# Substitutions in a minibinder against a C40 family peptidase

The target is a C40 family peptidase, with the sequence: MASAIINTAKSYLNVPYVWGGTSVQGFDCSGFIQYVYGKHGVTLPRVTSDQYNAGTAISKSSLKPGDLVFFETYKPGASHVGIYLGNNQFIHASSGAGKVIISNLTSTYYTEHYIGSRRVLK

The starting binder has the sequence: EDKYGLFPEQYIDMIYFLAKKKGIKPPDSFDVENVNSEAIIKNFMNYFKLSEKEMKEMLKEFKEYLKSQ

Here is the predicted structure of the unmutated complex.
């Protein structure tokens, strides 16, 4: 299942970032997560902070492809989310970049803002 | 500093500035690595329902606000 979800997520690379977006015309970070997992029968909440309570907490060292990675970037608590791809990469709808991109979990910015991970797949 | 005269973290301050001025909730999320300033401004206009003219006026007002801090 993780591979299928990741392939779906990658098919939306470069889709524009839109605050409140939940469709292929534009996503915000949590809308992207909800849409991609929803296509594979995994129902997730709309809001990033609620997604941060979904599934099982996973340590950074135990991350597997398809796990969700969360960041505190803008306001207290989880305020950004992406899909871990393996090899310290994650795919996400980035407001800074203006679109769906792949980023490095090990960059200074995402290292500093990382707050936790969740496994929502069996 | 970008072409609008702002550092990446100042866009966070601008979100709260506009949210207060428009009387609406700030958006739920924002990340600022590898800033595409044009994309961010487009999202501000869309979310806060601002024309290009209004956005230019708000940028000017925000910069004046920053100087007064």
């Amino acid at each position: 299942m993780a591979s299928a979800i990741i392939n779906t997520a990658k098919s939306y690379l470069n889709v524009p970032y839109v605050w409140g977006g939940t469709s292929v015309q534009g996503f915000d970070c949590s809308g992207f997560i909800q849409y991609v997992y929803g296509k594979h029968g995994v129902t997730l909440p709309r809001v990033t902070s609620d997604q941060y309570n979904a599934g099982t907490a996973i340590s950074k060292s135990s991350l597997k492809p398809g796990d969700l990675v969360f960041f505190e970037t803008y306001k207290p608590g989880a305020s950004h989310v992406g899909i871990y791809l393996g090899n310290n990469q994650f795919i996400h709808a980035s407001s800074g970049a203006g679109k769906v991109i792949i980023s490095n979990l090990t960059s200074t910015y995402y290292t500093e803002h990382y707050i936790g991970s969740r496994r929502v797949l069996k | 500093e970008d072409k609008y005269g702002l550092f990446p973290e100042q866009y966070i301050d601008m979100i709260y500035f506009l949210a207060k001025k428009k009387g609406i909730k700030p958006p739920d999320s924002f990340d600022v690595e590898n800033v595409n300033s044009e994309a961010i401004i487009k999202n501000f206009m869309n979310y806060f329902k601002l024309s290009e003219k209004e956005m230019k006026e708000m940028l000017k007002e925000f910069k004046e606000y920053l100087k007064s801090q």

All structures and binding outcomes here are computed predictions, with no experimental measurements behind them.

## Tyr16Trp

Tyr16, in the binder's first helix, rests against target Tyr74. The Tyr16Trp variant, set against the starting design, is predicted to be a roughly equivalent binder and is not kept.

The larger ring keeps Tyr74 and also reaches target Lys75. Nearby, binder Asp28 trades its salt bridge with Lys75 for a hydrogen bond to target Ser30, close to the target's own Asp28. The changes bring no apparent net benefit.

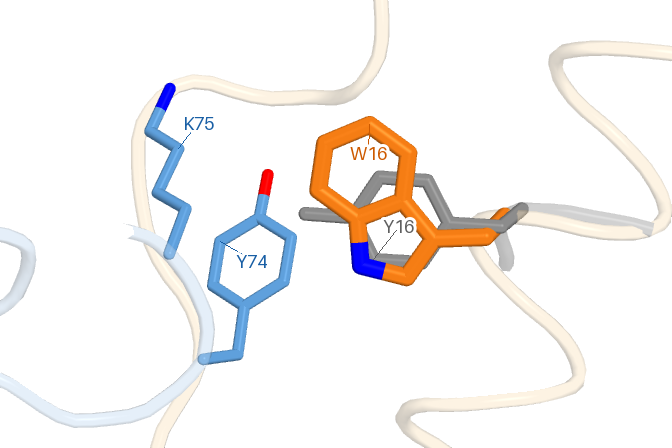
Tyr16Trp beside target Tyr74 and Lys75, with the old side chain gray, the new one orange and target residues blue. These views use one predicted model apiece and draw its polar contacts as dashes; the text follows the consensus of the predictions, so the two can differ.

## Ala39Met

Ala39, in the binder's second helix, only grazes target Ala97 and Gly98. Relative to the running best, Ala39Met weakens the predicted association and is dropped.

Methionine does lie against Gly98, but glycine offers only backbone, which may poorly repay the cost of ordering a long, flexible side chain.

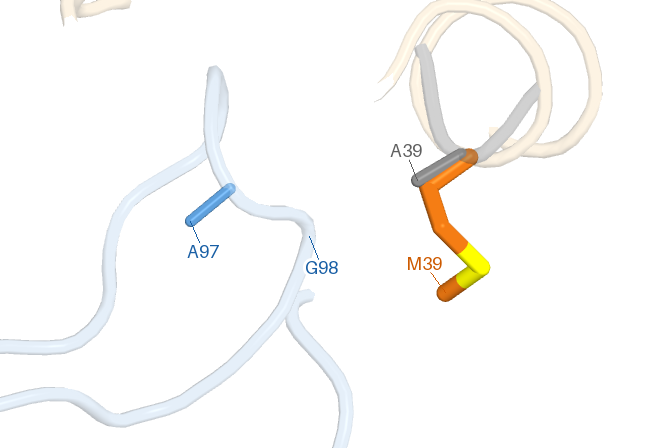
Ala39Met with target Ala97 and Gly98.

## Asp31Ser and Asn43Glu

Binder loop residue Asp31 sits against target His80 and hydrogen-bonds to Ser94, Ser95, Gly96 and Tyr110. Asn43, in the second helix, hydrogen-bonds to the backbone of target Tyr17 and Trp19. In this model, the substitutions appear to leave the binder far worse at binding, and both are discarded.

No reliable bound structure emerges. Serine probably cannot span aspartate's network, and glutamate lacks asparagine's hydrogen-bond donor, so either could be responsible.

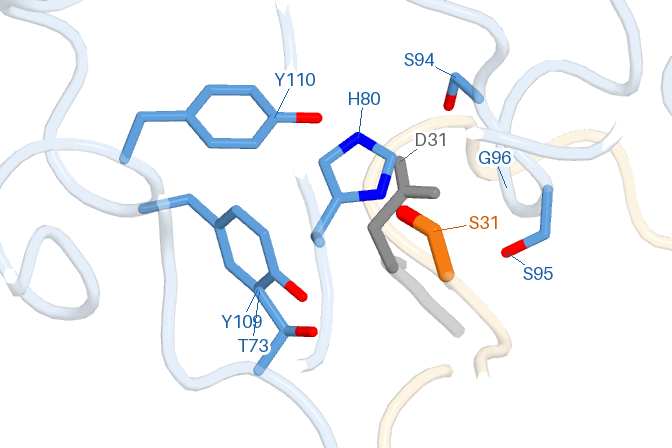
Asp31Ser laid onto the earlier design's pose, near target His80, Ser94, Ser95 and Tyr110.

## Phe30Tyr and Glu33Ile

In the same binder loop, Phe30 nestles among target Trp19, Tyr74 and Ser95, while Glu33 hydrogen-bonds to target Ser107 and lies against Tyr109 and Tyr110. In comparison to the running best, the binder carrying both substitutions shows a large loss of predicted affinity and is set aside.

Its position on the target is uncertain. The added hydroxyl may not fit at position 30, and isoleucine cannot make glutamate's hydrogen bond, but the effects cannot be separated.

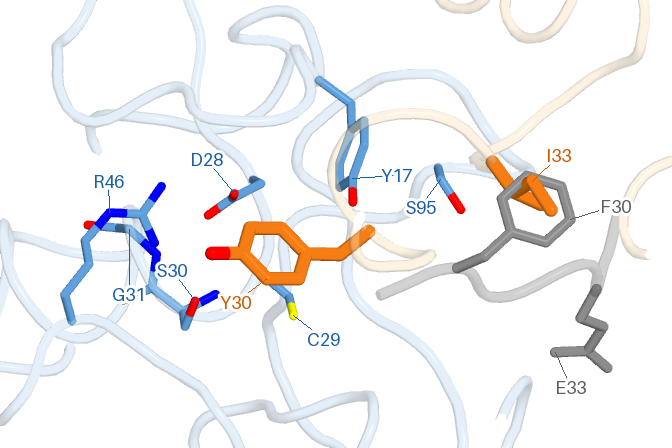
Phe30Tyr and Glu33Ile laid onto the earlier design's pose, with target residues including Tyr17, Asp28, Cys29 and Ser95.

## Asn43Tyr

Binder Asn43 lies against target Tyr17 and Trp19 and bonds to their backbone. Alone, Asn43Tyr renders the binder far less potent in the prediction, so asparagine stays.

The model cannot place this candidate with any certainty. Together with the glutamate candidate, this suggests that the site needs a compact amide, which can both donate and accept hydrogen bonds.

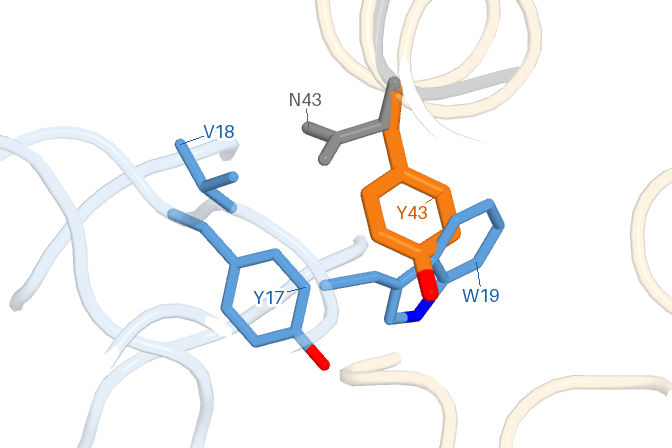
Asn43Tyr laid onto the earlier design's pose, beside target Tyr17, Val18 and Trp19.

## Asn36Gln and Ala39Ile

Binder loop residue Asn36 touches target Ala97 and shares a backbone hydrogen bond with Gly96, while Ala39 skims Ala97 and Gly98. The double variant, set against the running best, is predicted to be a weaker binder and is not kept.

Gln36 preserves the old contacts and Ile39 meets Gly98, but binder Ile40 loses target Gly96 and binder Asn43 no longer rests on Tyr17. Added bulk may nudge the second helix away, though neither substitution is isolated.

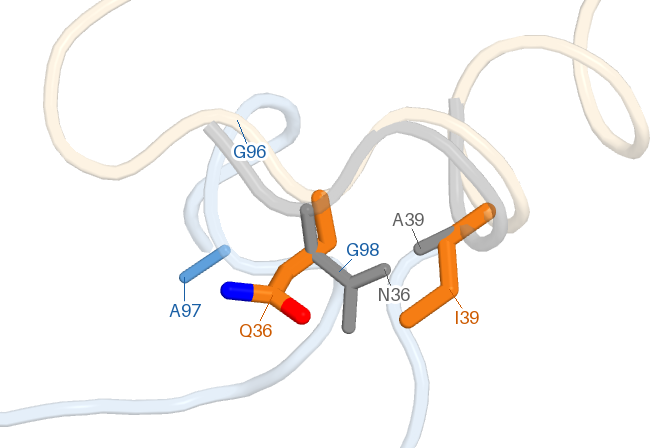
Asn36Gln and Ala39Ile with target Gly96, Ala97 and Gly98.

## Tyr16Phe

Binder Tyr16 leans on target Tyr74, and this substitution removes only its hydroxyl. Relative to the running best, Tyr16Phe strengthens the predicted association, and it is carried forward.

Phe16 keeps the Tyr74 contact. Binder Pro27 gains a backbone hydrogen bond to target Lys75, and binder Asp28 turns from Lys75 toward target Ser30. The same shifts accompany tryptophan without benefit, so they cannot alone explain the gain. Perhaps the site prefers a ring with no polar group to bury.

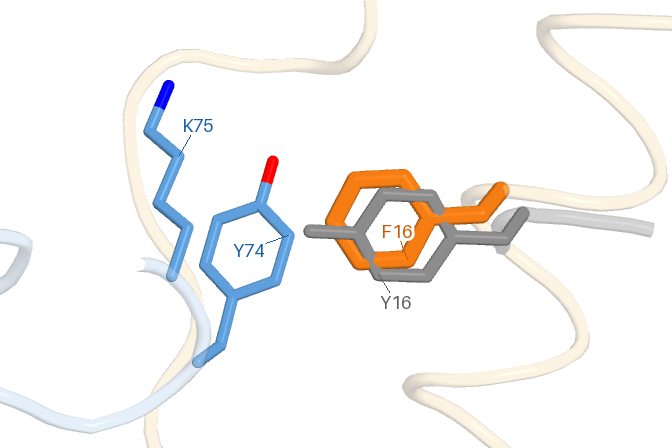
Tyr16Phe with target Tyr74 and Lys75.

## Phe7Thr and Met58Leu

Binder Phe7, in an early loop, and Met58, in the third helix, make no lasting contact with the target. In this model, the substitutions appear to leave the binder much worse at binding, and neither is retained.

The new residues also stay clear of the target, yet binder Asp28 leaves target Val47 and returns to Lys75. Altered packing within the binder might disturb the loop, but the contacts do not establish a cause.

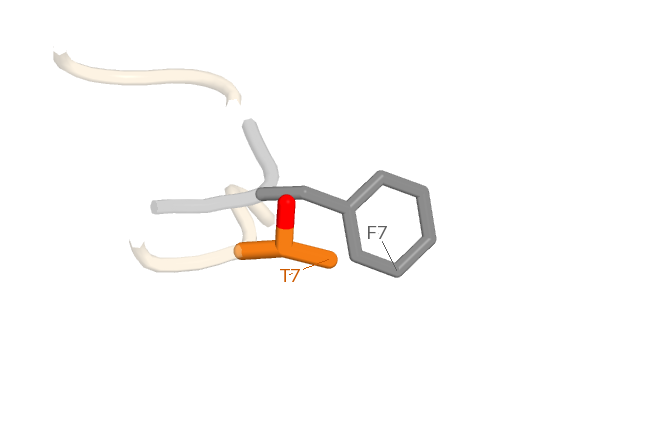
Phe7Thr, with no target residue close enough to draw.

## Glu61Gln

Glu61, in the binder's third helix, has no regular partner on the target. In comparison to the running best, the binder carrying Glu61Gln shows a loss of predicted affinity and is dropped.

Glutamine makes no target contact either, so the interface offers no explanation.

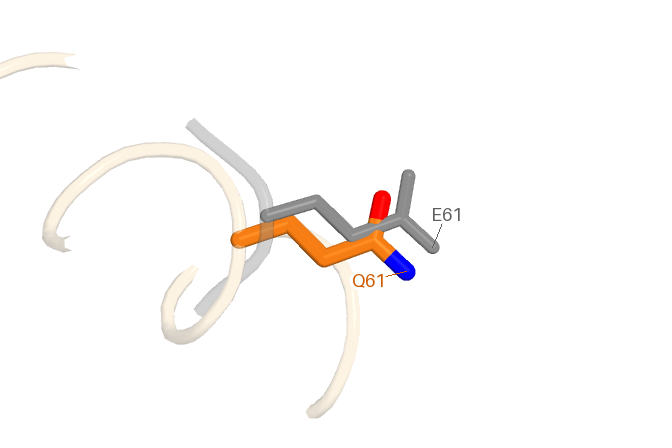
Glu61Gln, with no target residue close enough to draw.

## Ile15Met

Ile15, in the binder's first helix, touches both target Trp19 and Tyr74. Ile15Met renders the binder far less potent in the prediction and is discarded.

Methionine keeps Tyr74 but loses Trp19, and binder Asp28 swings from target Ser30 to Lys75. Isoleucine's branched, nonpolar shape probably fits both rings in a way that an unbranched chain does not.

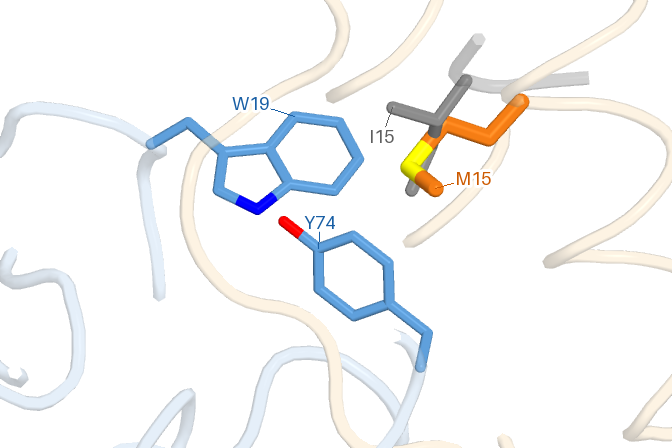
Ile15Met with target Trp19 and Tyr74.

## Asp28Glu

The binder's loop residue Asp28 hydrogen-bonds to target Ser30 and Thr48 and touches Val47, despite lying near the like-charged target Asp28. The Asp28Glu variant, set against the running best, is predicted to be a much weaker binder, so aspartate stays.

Glutamate gives up those contacts for a salt bridge with target Lys75. Hydrogen bonds from binder Pro27 to Lys75 and from binder Glu33 to target Ser107 also disappear. The shorter side chain's fit seems to be worth more than the charge pairing.

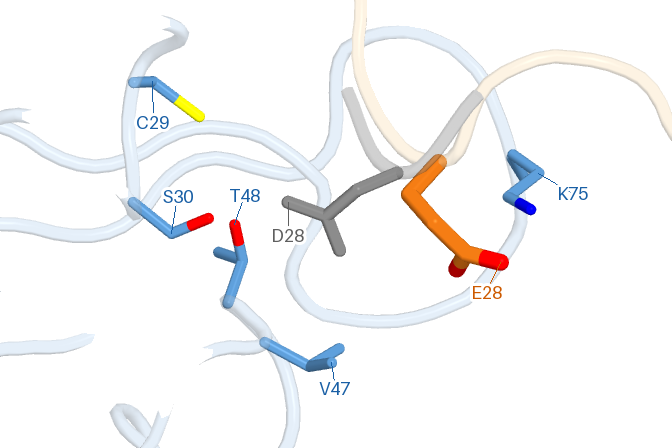
Asp28Glu with target Cys29, Ser30, Val47, Thr48 and Lys75.

## Ile15Thr

Binder Ile15 bridges target Trp19 and Tyr74, and threonine is similarly branched but smaller and polar. Relative to the running best, Ile15Thr greatly weakens the predicted association and is not kept.

Thr15 loses Tyr74 and only brushes Trp19. Branching alone is apparently insufficient, and the position probably needs isoleucine's nonpolar bulk too.

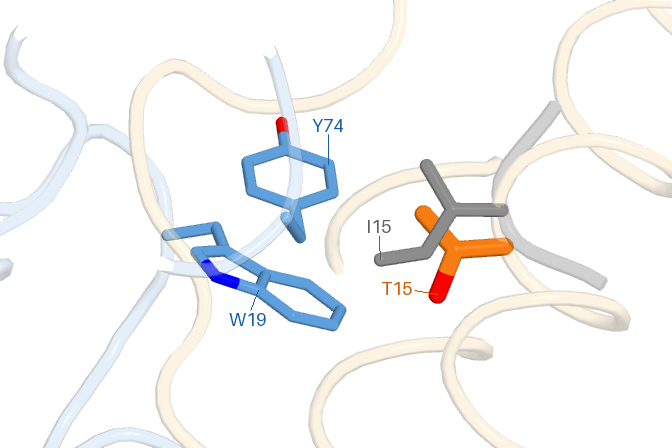
Ile15Thr with target Trp19 and Tyr74.

## Ile12Lys and Asn34Lys

Ile12, in the binder's first helix, rests on target Tyr74, while loop residue Asn34 lightly touches target Gly96 and Ala97. In this model, the substitutions appear to leave the binder better at binding, and both join Phe16 in the running best.

Lys12 keeps the Tyr74 contact, and Lys34 settles against target Ala97 and Ile101. Lysine's hydrocarbon stem can cover nonpolar surface while its charged tip stays in water. That may help at either position, but neither substitution can be credited alone.

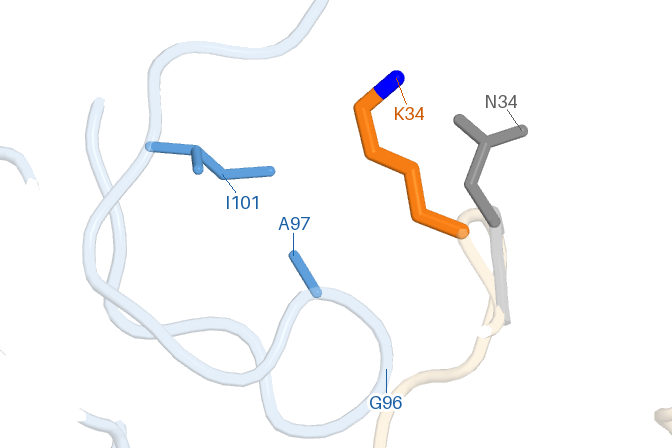
Asn34Lys with target Gly96, Ala97 and Ile101.

## Ile15Met alongside Lys12 and Lys34

Binder Ile15 still touches target Trp19 and Tyr74, now with lysine one helical turn away. In comparison to the running best, the binder carrying Ile15Met shows a large loss of predicted affinity and is set aside.

Methionine again keeps only Tyr74, and binder Phe30 also loses target Ser95. The repeat supports the inference that position 15 needs to engage both rings.

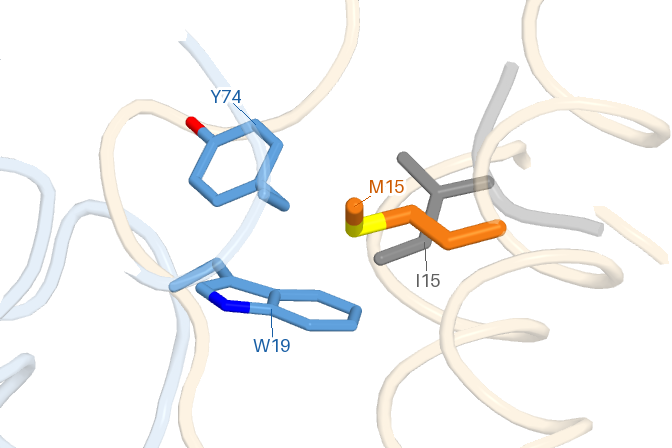
Ile15Met with target Trp19 and Tyr74.

## Pro26Phe and Asp31Tyr

Binder loop residue Pro26 sits at the fringe of target Tyr74 and Lys75, while Asp31 holds its hydrogen bonds to target Ser94, Ser95, Gly96 and Tyr110. Together, Pro26Phe and Asp31Tyr render the binder far less potent in the prediction, and both are dropped.

The model finds no dependable binding arrangement. Like serine, tyrosine probably cannot reproduce aspartate's network, although losing proline's stiffness could also contribute.

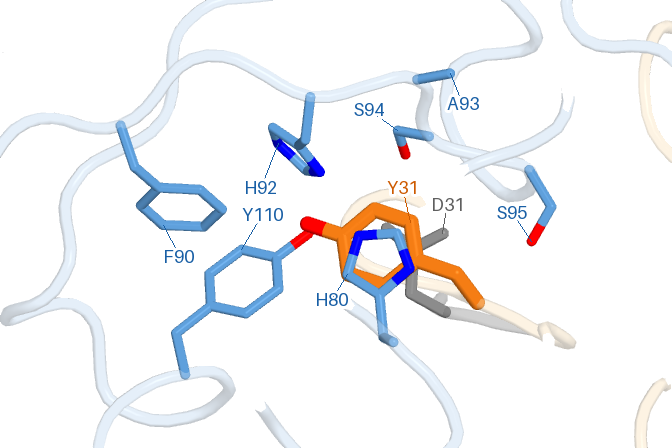
Asp31Tyr laid onto the earlier design's pose, near target His80, His92, Ser94, Ser95 and Tyr110.

## Pro27Val

Pro27, in the binder's loop, lies against target Trp19 while its backbone hydrogen-bonds to Tyr74 and Lys75. The Pro27Val variant, set against the running best, is predicted to be a far weaker binder, so proline stays.

Valine touches both Trp19 and Tyr74 but loses the bond to Lys75. Binder Asp28 leaves target Ser30 and Val47 to pair with Lys75. Proline's ring probably holds the backbone in a shape that seats its neighbor.

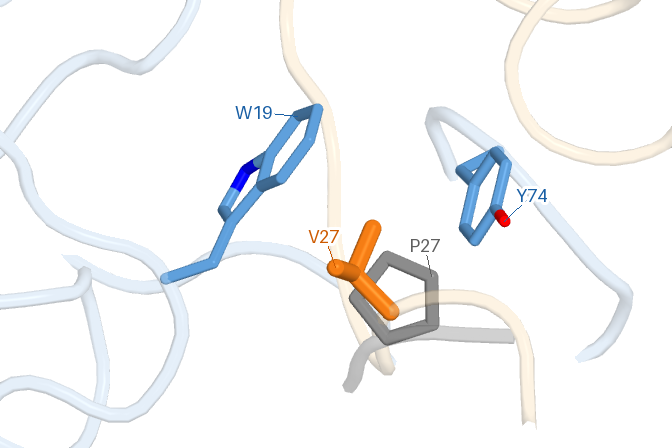
Pro27Val with target Trp19 and Tyr74.

## Glu9Lys

Glu9, in the binder's first helix, makes no sustained contact with the target. Relative to the running best, Glu9Lys strengthens the predicted association, and it is carried forward.

Lys9 also stays off the target. However, binder Pro26 now meets target Tyr74, Ser29 meets target Ser79, and the backbone of binder Asp28 bonds to Lys75, while Lys34 loses target Ile101. The charge reversal may help seat the loop indirectly, though how is unclear.

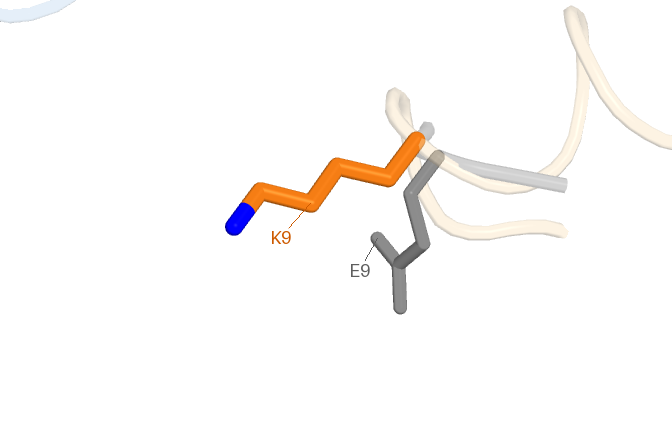
Glu9Lys, with no target residue close enough to draw.

## Lys12Val and Ala39Asn

Binder Lys12 rests on target Tyr74, and Ala39 just reaches target Gly98. In this model, the substitutions appear to leave the binder far worse at binding, and neither is kept.

Val12 retains Tyr74 and Asn39 presses against Gly98. Binder Lys34 regains target Ile101 but loses a backbone bond to Ala97, and binder Ser29 leaves Ser79. Either substitution could be responsible, though every candidate that enlarges position 39 is predicted to bind less well.

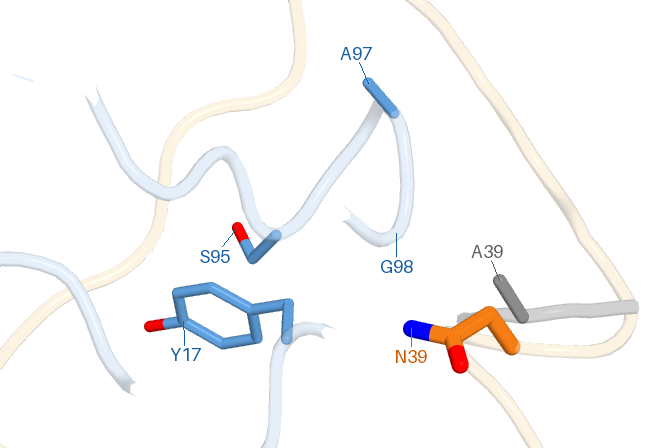
Ala39Asn with target Tyr17, Ser95, Ala97 and Gly98.

## The resulting design

The best design overall carries Glu9Lys, Ile12Lys, Tyr16Phe and Asn34Lys. It is predicted to bind far better than the starting design, with a confidently modelled interface.

Its sequence is: EDKYGLFPKQYKDMIFFLAKKKGIKPPDSFDVEKVNSEAIIKNFMNYFKLSEKEMKEMLKEFKEYLKSQ

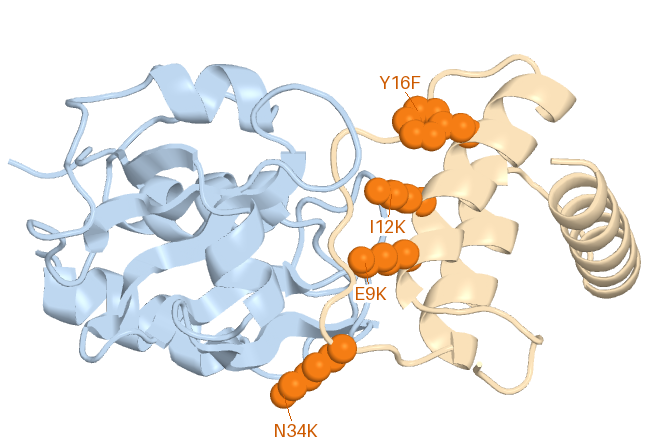
The final complex, with the target pale blue, the binder pale orange and side chains that differ from the start as orange spheres.

## What this target wants from a binder

The predictions favor nonpolar contact with target Trp19 and Tyr74. Binder Ile15 and Phe30 touch both rings, Phe16 and the untested Phe44 and Tyr47 add aromatic surface, and Pro27 supplies a rigid bend. Lysines at binder positions 12 and 34 are favored as a pair, as is lysine at position 9, away from the interface.

They also favor short, closely fitted polar side chains: binder Asp28 at target Ser30 and Thr48, and Asn43 at the backbone of Tyr17 and Trp19. Binder Asp31, at Ser94, Ser95 and Tyr110, and Glu33, at Ser107, look worth preserving, although they and Phe30 are changed only in double substitutions.

The predictions disfavor enlarging binder Ala39, replacing Ile15 with an unbranched or smaller polar residue, and lengthening binder Asp28, even when that gains a salt bridge. They also argue for caution away from the interface, where changing Glu61, or Phe7 and Met58 together, lowers computed affinity.